# Nanobody substitutions against a DUF3618 domain-containing protein

Target, a DUF3618 domain-containing protein or one domain of it: MGDSKLNKKGLADLEKNIRQELKKAEAEANKAAGRETTPEAKARVFARVLRSHGVEDVNEAELRRKFSG

Starting nanobody (VHH): QVQLQESGGGLVMTGGSLRLSCAVSGRTSSLLGVAWFRQAPGKEREFVSGMRLAGGSTYSADSVKDRFTISRDKTKNTVYLQMNSLKPEDTAVYYCAAINRKGRPFSTRSYFYGYWGQGTQVTVSS

Backbone model:
């Protein structure tokens, strides 16, 4: 985020853009995970793709649980 | 760092009500929000309702938004889920989860939640 103060509309537009970039990153991560067979490998690759897009603090254990079911 | 403990689950008849509690302790100043998730047997864990701790904005899944209300008692560091007009399909283990503050919006994705309680069973009988 830049150093200038954003008004309410500018903040809403920024949040919308962040969500759009996350959805794009998730789509790529899901595609990569689809190429793996085990929940552990799916979770590892999913998290790696998200991190490559600057998305930090992804709970890999929760991803393993999610891909197990 | 952060611990979550759910309580208030139990057996209730269709149409009944329950209030779940989530006691939050530890370094709570680092949290963006708290949310409830649920998991029925053989189903994926799903977002139910959540809130930002600063400002109190709330978010609920469409399937529950007219029946469930999330609220907070800041003096007790406790988040509540009031569940009204309960249906058999609401039967699940309900989990409380917390998400750290980051430079991103509040999320319904379970894998952004770093802290989880052990869950409380809610059973709605017909």
């Amino acid at each position: 985020m830049g150093d200038s103060k954003l008004n309410k509309k500018g903040l809403a537009d920024l949040e919308k853009n962040i969500r759009q970039e996350l959805k794009k990153a998730e789509a790529e991560a899901n595609k990569a995970a689809g190429r793996e067979t085990t929940p552990e490998a799916k979770a590892r690759v999913f998290a790696r793709v998200l991190r490559s897009h600057g998305v930090e603090d992804v709970n890999e254990a929760e991803l393993r649980r999610k891909f197990s079911g | 760092q952060v611990q979550l403990q759910e309580s208030g689950g139990g057996l209730v008849m269709t149409g009944g009500s329950l209030r779940l509690s989530c006691a939050v302790s530890g370094r709570t100043s680092s949290l963006l929000g708290v949310a409830w998730f649920r998991q029925a047997p053989g189903k994926e864990r799903e977002f139910v309702s959540g809130m930002r701790l600063a400002g109190g904005s709330t978010y609920s899944a469409d399937s529950v938004k007219d029946r469930f209300t999330i609220s907070r008692d800041k003096t007790k560091n406790t988040v509540y889920l009031q569940m009204n007009s309960l249906k058999p399909e609401d039967t699940a283990v309900y989990y409380c989860a917390a998400i750290n503050r980051k430079g991103r919006p509040f999320s319904t994705r379970s894998y952004f939640y770093g802290y989880w309680g052990q869950g409380t069973q809610v059973t709605v009988s017909s």

Numbering runs sequentially along each chain, not by an antibody scheme. All structures and changes in binding are predicted, not measured.

The site spans target helices and a loop from V55 to N59, and combines hydrophobic side chains (I18, L22, F46, V55, L63) with acidic ones (E26, D57, E62). The nanobody engages it mainly through CDR3, while framework residues Q39, E44, R45 and W116 meet the patch formed by target E62, R65 and K66.

Each candidate is built on and compared with the parent sequence, the best design so far. Substitutions are always in the nanobody, and in CDR3 unless noted.

## G103L/Y111L/Y113Q

G103 has no stable target contact. Y111 rests against target F46, V58 and L63 and hydrogen-bonds to E26, and both Y111 and Y113 bond to target N59 through their backbones.

The predicted effect on binding is a large reduction. No reliable pose emerges. Losing the Y111 ring is a plausible cause, but the substitutions cannot be separated.

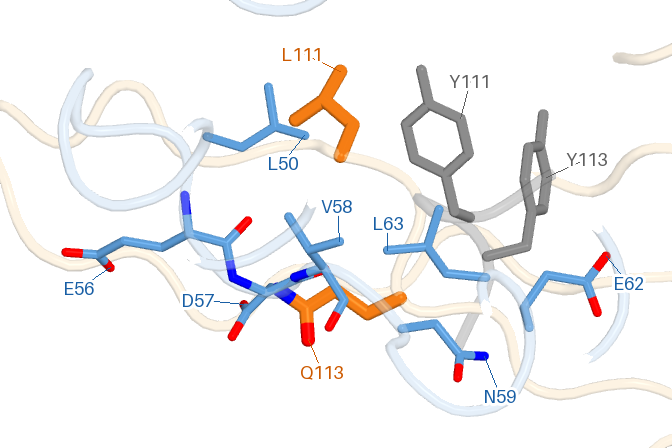
Y111L and Y113Q overlaid on the parent's pose near target L50, N59 and L63, with old side chains gray, new ones orange and target residues blue. Dashes in these pictures mark polar contacts in a single prediction; the discussion ignores those that don't recur across predictions.

## G103M/S110L/G114A

S110 lies against target E62 and hydrogen-bonds to it. G114 grazes target N59, and G103 has no lasting partner.

If these substitutions are introduced, binding is expected to weaken sharply, and the model cannot place the nanobody with confidence. Leucine has no hydroxyl to offer E62, and replacing the glycines may also restrict the loop's shape.

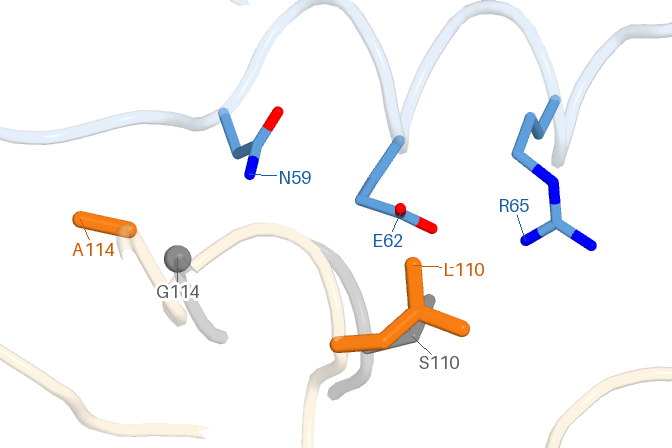
S110L and G114A with target N59, E62 and R65.

## K102R/R104I/Y113Q

K102 forms a salt bridge with target D57, R104 hydrogen-bonds to the backbone of target E56, and the Y113 backbone bonds to target N59.

The flag here is a large predicted affinity loss, with no dependable pose. Arginine preserves the charge at 102, whereas isoleucine's side chain cannot donate a hydrogen bond. Which change matters is unresolved.

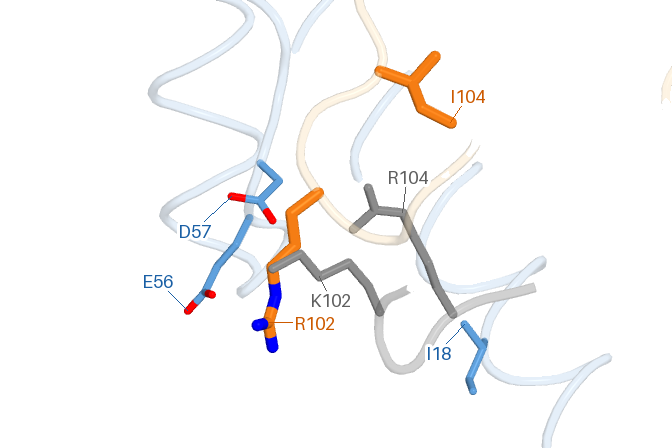
K102R and R104I overlaid on the parent's pose, with target I18, E56 and D57.

## K102R/R109E/Y113F

K102 and R109 form salt bridges with target D57 and E26, respectively, and Y113 holds target N59 by its backbone.

Judged against the parent sequence, the computed effect is a steep reduction in binding. The pose becomes uncertain. Glutamate at 109 would put a negative charge beside target E26, so repulsion may contribute.

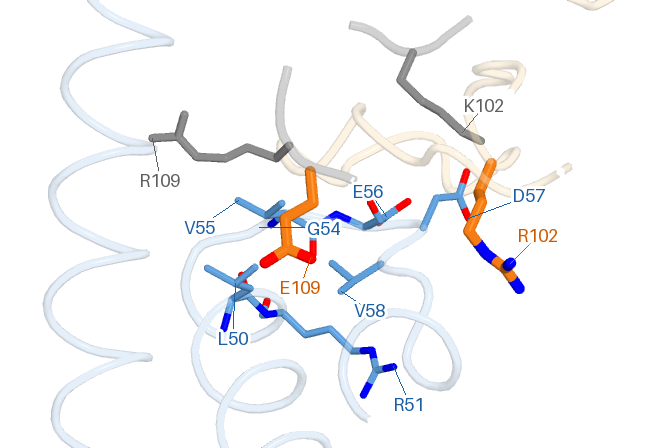
K102R and R109E overlaid on the parent's pose, with target L50, R51 and G54 through V58.

## R109K/Y111I/Y113Q

R109 and Y111 both engage target E26. Y111 also covers target F46, V58 and L63 and, like Y113, bonds to N59.

With these substitutions, binding is predicted to become much weaker, and no convincing complex forms. Lysine keeps the charge, but branched isoleucine may be a poor stand-in for a flat ring. Y113Q could also be responsible.

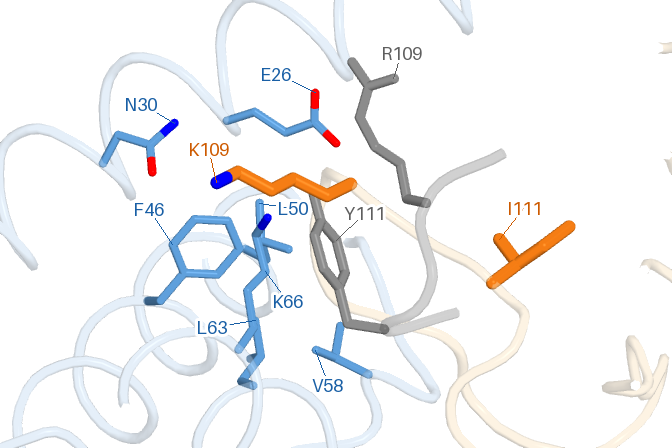
Y111I and R109K overlaid on the parent's pose, with target E26, F46, L50 and L63.

## K102S

K102 leans on target D57 and pairs with its charge.

This substitution is flagged as a predicted affinity gain, and the candidate becomes the parent sequence. Serine only brushes D57, but nanobody P105 now reaches target E15 and the F106 backbone hydrogen-bonds to target R19. The shorter side chain may let CDR3 settle against that helix, outweighing the lost salt bridge.

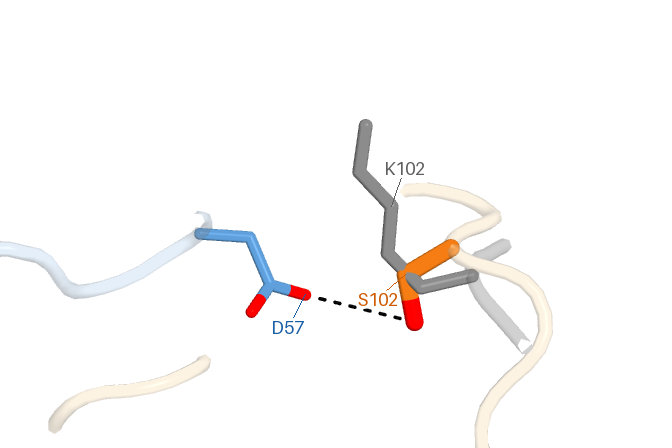
K102S beside target D57.

## R109F/Y111R/F112S

R109 pairs with target E26. Y111 contacts target E26, F46, L50, V58, N59 and L63, while F112 sits against target L22, V55 and D57.

The modelled effect on binding is a large reduction, leaving no trustworthy pose. Trading neighboring aromatics for a charged and a small polar residue probably strips away the hydrophobic center of the interface.

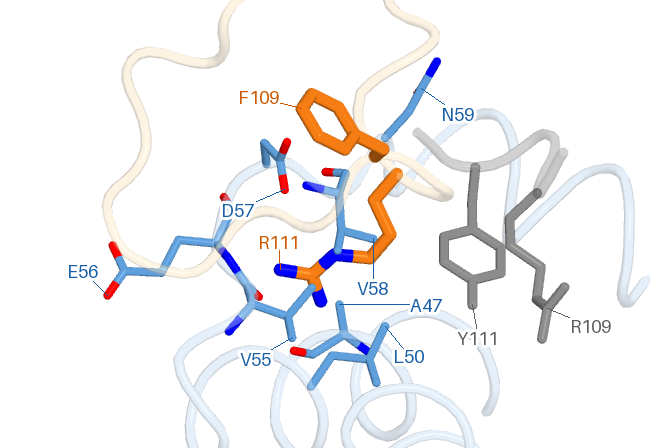
Y111R and R109F overlaid on the parent's pose, with target A47, L50 and V55 through N59.

## A54S

A54, in CDR2, makes no consistent contact with the target.

If it becomes serine, binding is expected to stay about the same, so the parent sequence is retained. The new hydroxyl finds no target partner either, which likely explains the neutral result.

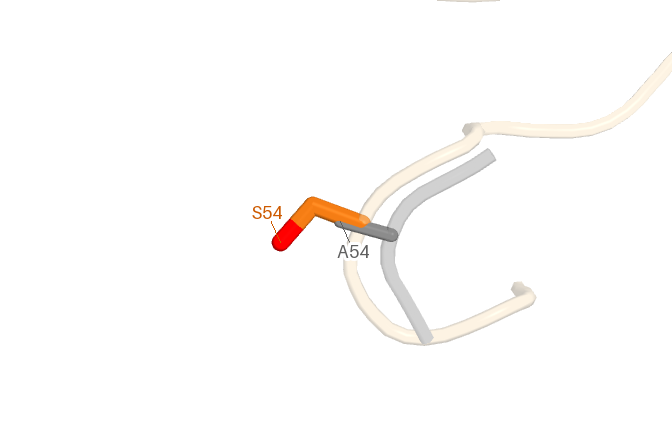
A54S, with no target residue near enough to draw.

## R104K/R109Q/G114S

In the current parent, R104 rests on target V55, R109 forms a salt bridge with target E26, and G114 skims target N59.

The flag on this set is a predicted affinity gain, and all three substitutions are carried forward. K104 hydrogen-bonds to the backbone of target E56, while Q109 only grazes target E26 and S114 lightly meets D57 and N59.

Nanobody Y111 exchanges target V58 for K66, F112 gains target L50, and S110 loosens from target E62. Nanobody R52 also approaches the like-charged target R19. The loop appears to reseat, though no single substitution can be credited.

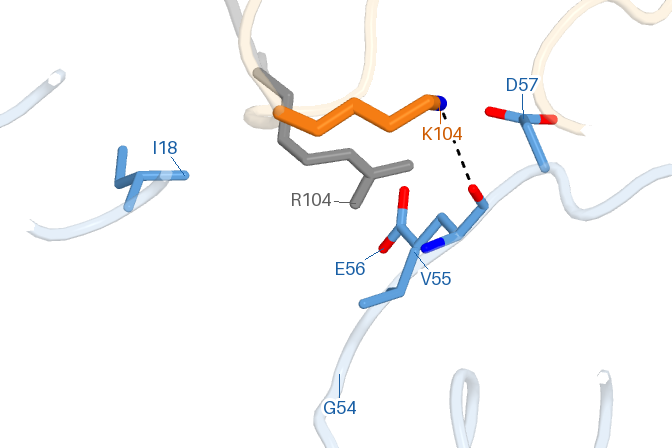
R104K with target I18 and G54 through D57.

## G103Q

G103 makes only glancing contact with target I18.

The predicted effect on binding is a reduction, and the substitution is dropped. Glutamine touches I18 just as lightly, so contacts do not explain the loss. The loop may need glycine's backbone flexibility.

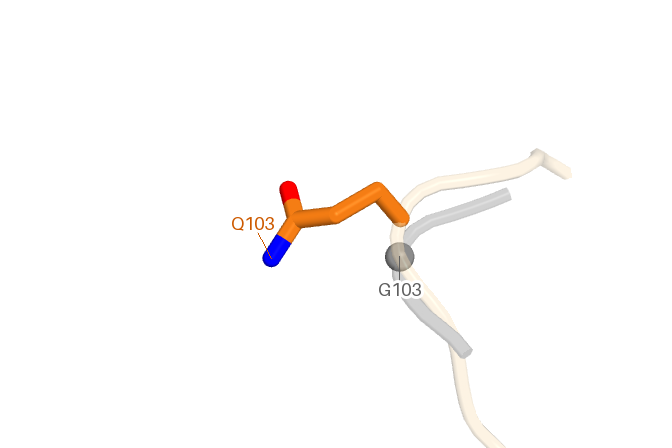
G103Q, with no target residue within drawing range.

## S110A/F112Y/Y113D

S110 now just brushes target E62. F112 nestles against target L22, L50 and V55, and the Y113 backbone bonds to target N59.

If all three are replaced, binding is predicted to weaken greatly, with no well-defined pose. Aspartate adds negative charge near an acidic stretch of the target, a possible cause that this combination cannot establish.

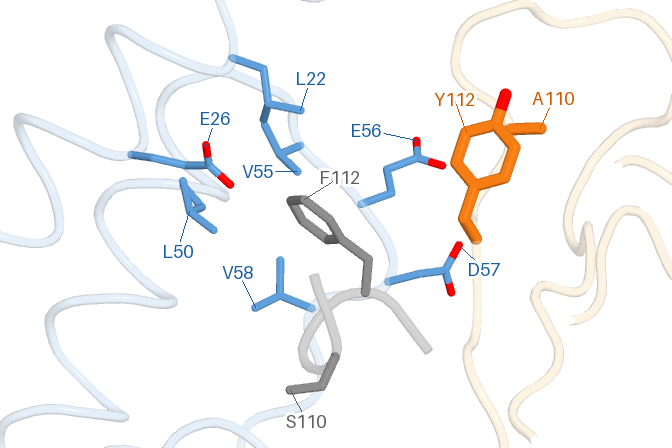
F112Y and S110A overlaid on the parent's pose, with target L22, E26, L50 and V55.

## F106I

F106 hydrogen-bonds to target R19 through its backbone.

This one is flagged as roughly neutral for predicted affinity and is not kept. Isoleucine makes the same bond, suggesting that the main chain matters more here than the ring.

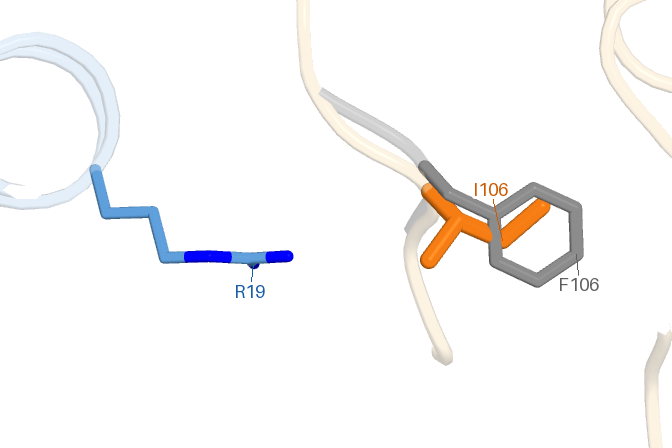
F106I beside target R19.

## Y111T

Y111 lies against target F46, L50, L63 and K66, hydrogen-bonds to E26, and pairs backbone to backbone with N59.

The computed effect on binding is a large reduction, and this substitution alone removes any reliable pose. Threonine has a hydroxyl but is probably too short to fill the hydrophobic space. Losing tyrosine could likewise account for the earlier results with leucine, isoleucine and arginine here.

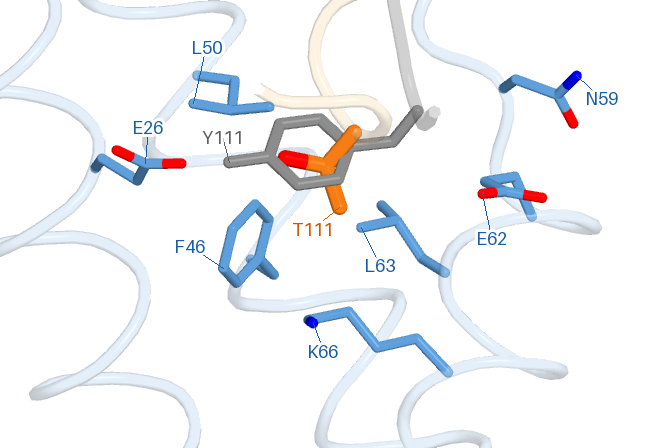
Y111T with target E26, F46, L50, N59, L63 and K66.

## N100E/R101D/Y111K

N100 hydrogen-bonds to target D57, which R101 touches lightly. Y111 occupies the surface formed by target F46, L50, L63 and K66.

With this set, binding is expected to fall steeply, and the nanobody's placement is unresolved. The new acids could repel D57, while lysine would bring a charge into a largely hydrophobic spot beside target K66.

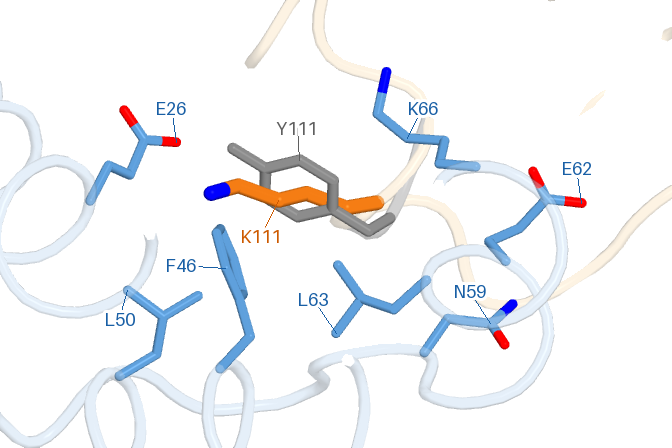
Y111K overlaid on the parent's pose, with target F46, L50, L63 and K66.

## S102K/K104R/Y111F

S102 grazes target E56 and D57, and K104 bonds to the E56 backbone. Both revert to their starting residues, while Y111 gives up the hydroxyl that bonds to target E26.

The flag is a large predicted affinity loss, although a pose survives. F111 keeps target F46, L50, L63 and the N59 bond, but loses E26 and K66. K102 leans on target D57, and R104 misses the E56 bond. Nanobody F106 and F112 also let go of target R19 and L22, respectively. The ring seems to preserve the pose, but the missing hydroxyl's cost cannot be separated from the reversions.

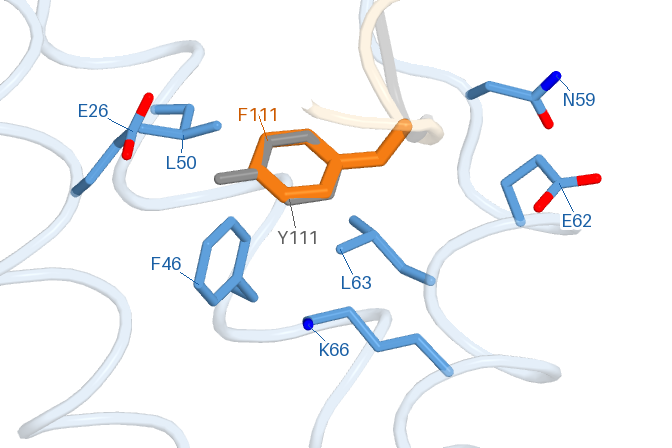
Y111F with target E26, F46, L50, N59, L63 and K66.

## F112Y

F112 sits against target L22, L50 and V55.

Judged against the parent sequence, the predicted effect on binding is an improvement, and the substitution is adopted. Y112 keeps those contacts and adds packing and a hydrogen bond with target E26, which nanobody Y111 stops bonding to. Tyrosine likely suits a hydrophobic patch with an acid at its rim. This also points to S110A or Y113D, or the combination, as the problem when F112Y appeared earlier.

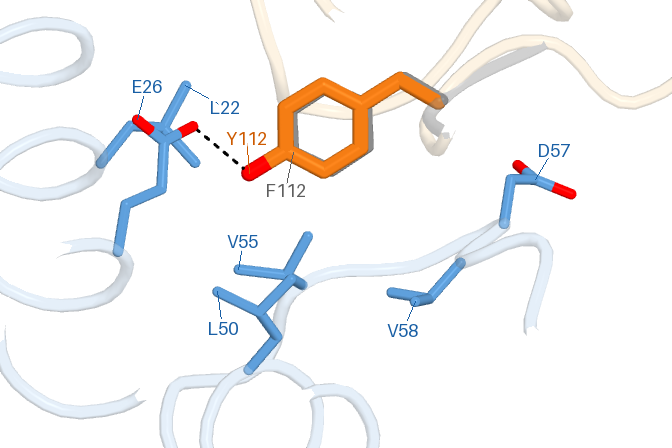
F112Y with target L22, E26, L50 and V55.

## S102T/P105H/Y113S

S102 lightly meets target E56 and D57. P105 fits against target E15, I18 and R19, and the Y113 backbone bonds to target N59.

If these substitutions are made, binding is predicted to weaken sharply, so the parent sequence stands. No credible pose remains. Histidine may disturb both the turn that proline sets and its fit to the helix, though the other changes could contribute.

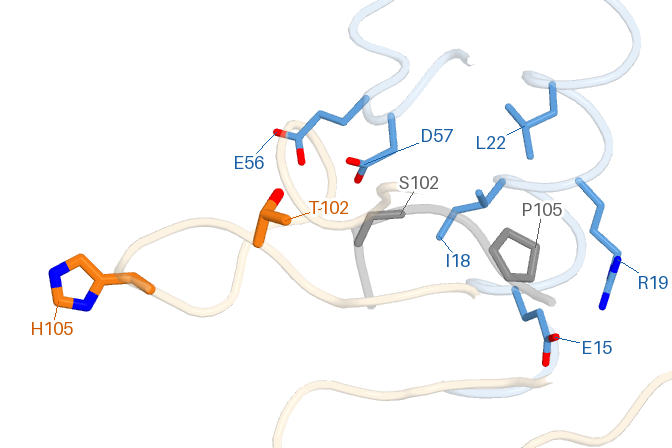
P105H and S102T overlaid on the parent's pose, with target E15, I18, R19, E56 and D57.

## The resulting design

The best design overall carries K102S/R104K/R109Q/F112Y/G114S. It is predicted to bind far better than the starting nanobody, and its interface is modelled with confidence.

Final sequence: QVQLQESGGGLVMTGGSLRLSCAVSGRTSSLLGVAWFRQAPGKEREFVSGMRLAGGSTYSADSVKDRFTISRDKTKNTVYLQMNSLKPEDTAVYYCAAINRSGKPFSTQSYYYSYWGQGTQVTVSS

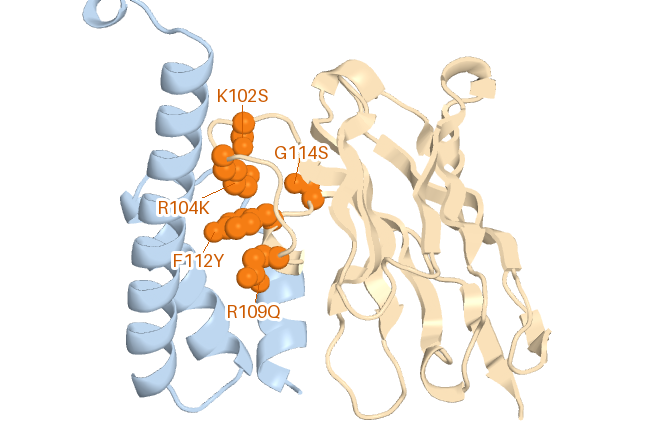
The final complex, with the target pale blue, the nanobody pale orange and side chains that differ from the start as orange spheres.

## What the target wants

The predictions favor adjacent tyrosines at nanobody positions 111 and 112. Y111 covers target F46, L50, L63 and K66, while Y112 covers target L22, L50 and V55 and hydrogen-bonds to E26. Backbone bonds from positions 111 and 113 to target N59, and from 106 to target R19, secure the loop.

Around this core, they favor serine over lysine at 102, glycine at 103, and P105 against target E15, I18 and R19. K104, Q109 and S114 are supported only as a set. Nanobody N100 hydrogen-bonds to target D57, and R45 and R52 form salt bridges with target E62 and E15, but none is tested alone. The starting salt bridges from 102 and 109 prove dispensable, and positions 54 and 106 tolerate the substitutions tried.

The clearest thing to avoid is a non-aromatic residue at 111. Replacing Y113 or adding acids near target E26 and D57 also accompanies large predicted losses, though only in combination with other substitutions.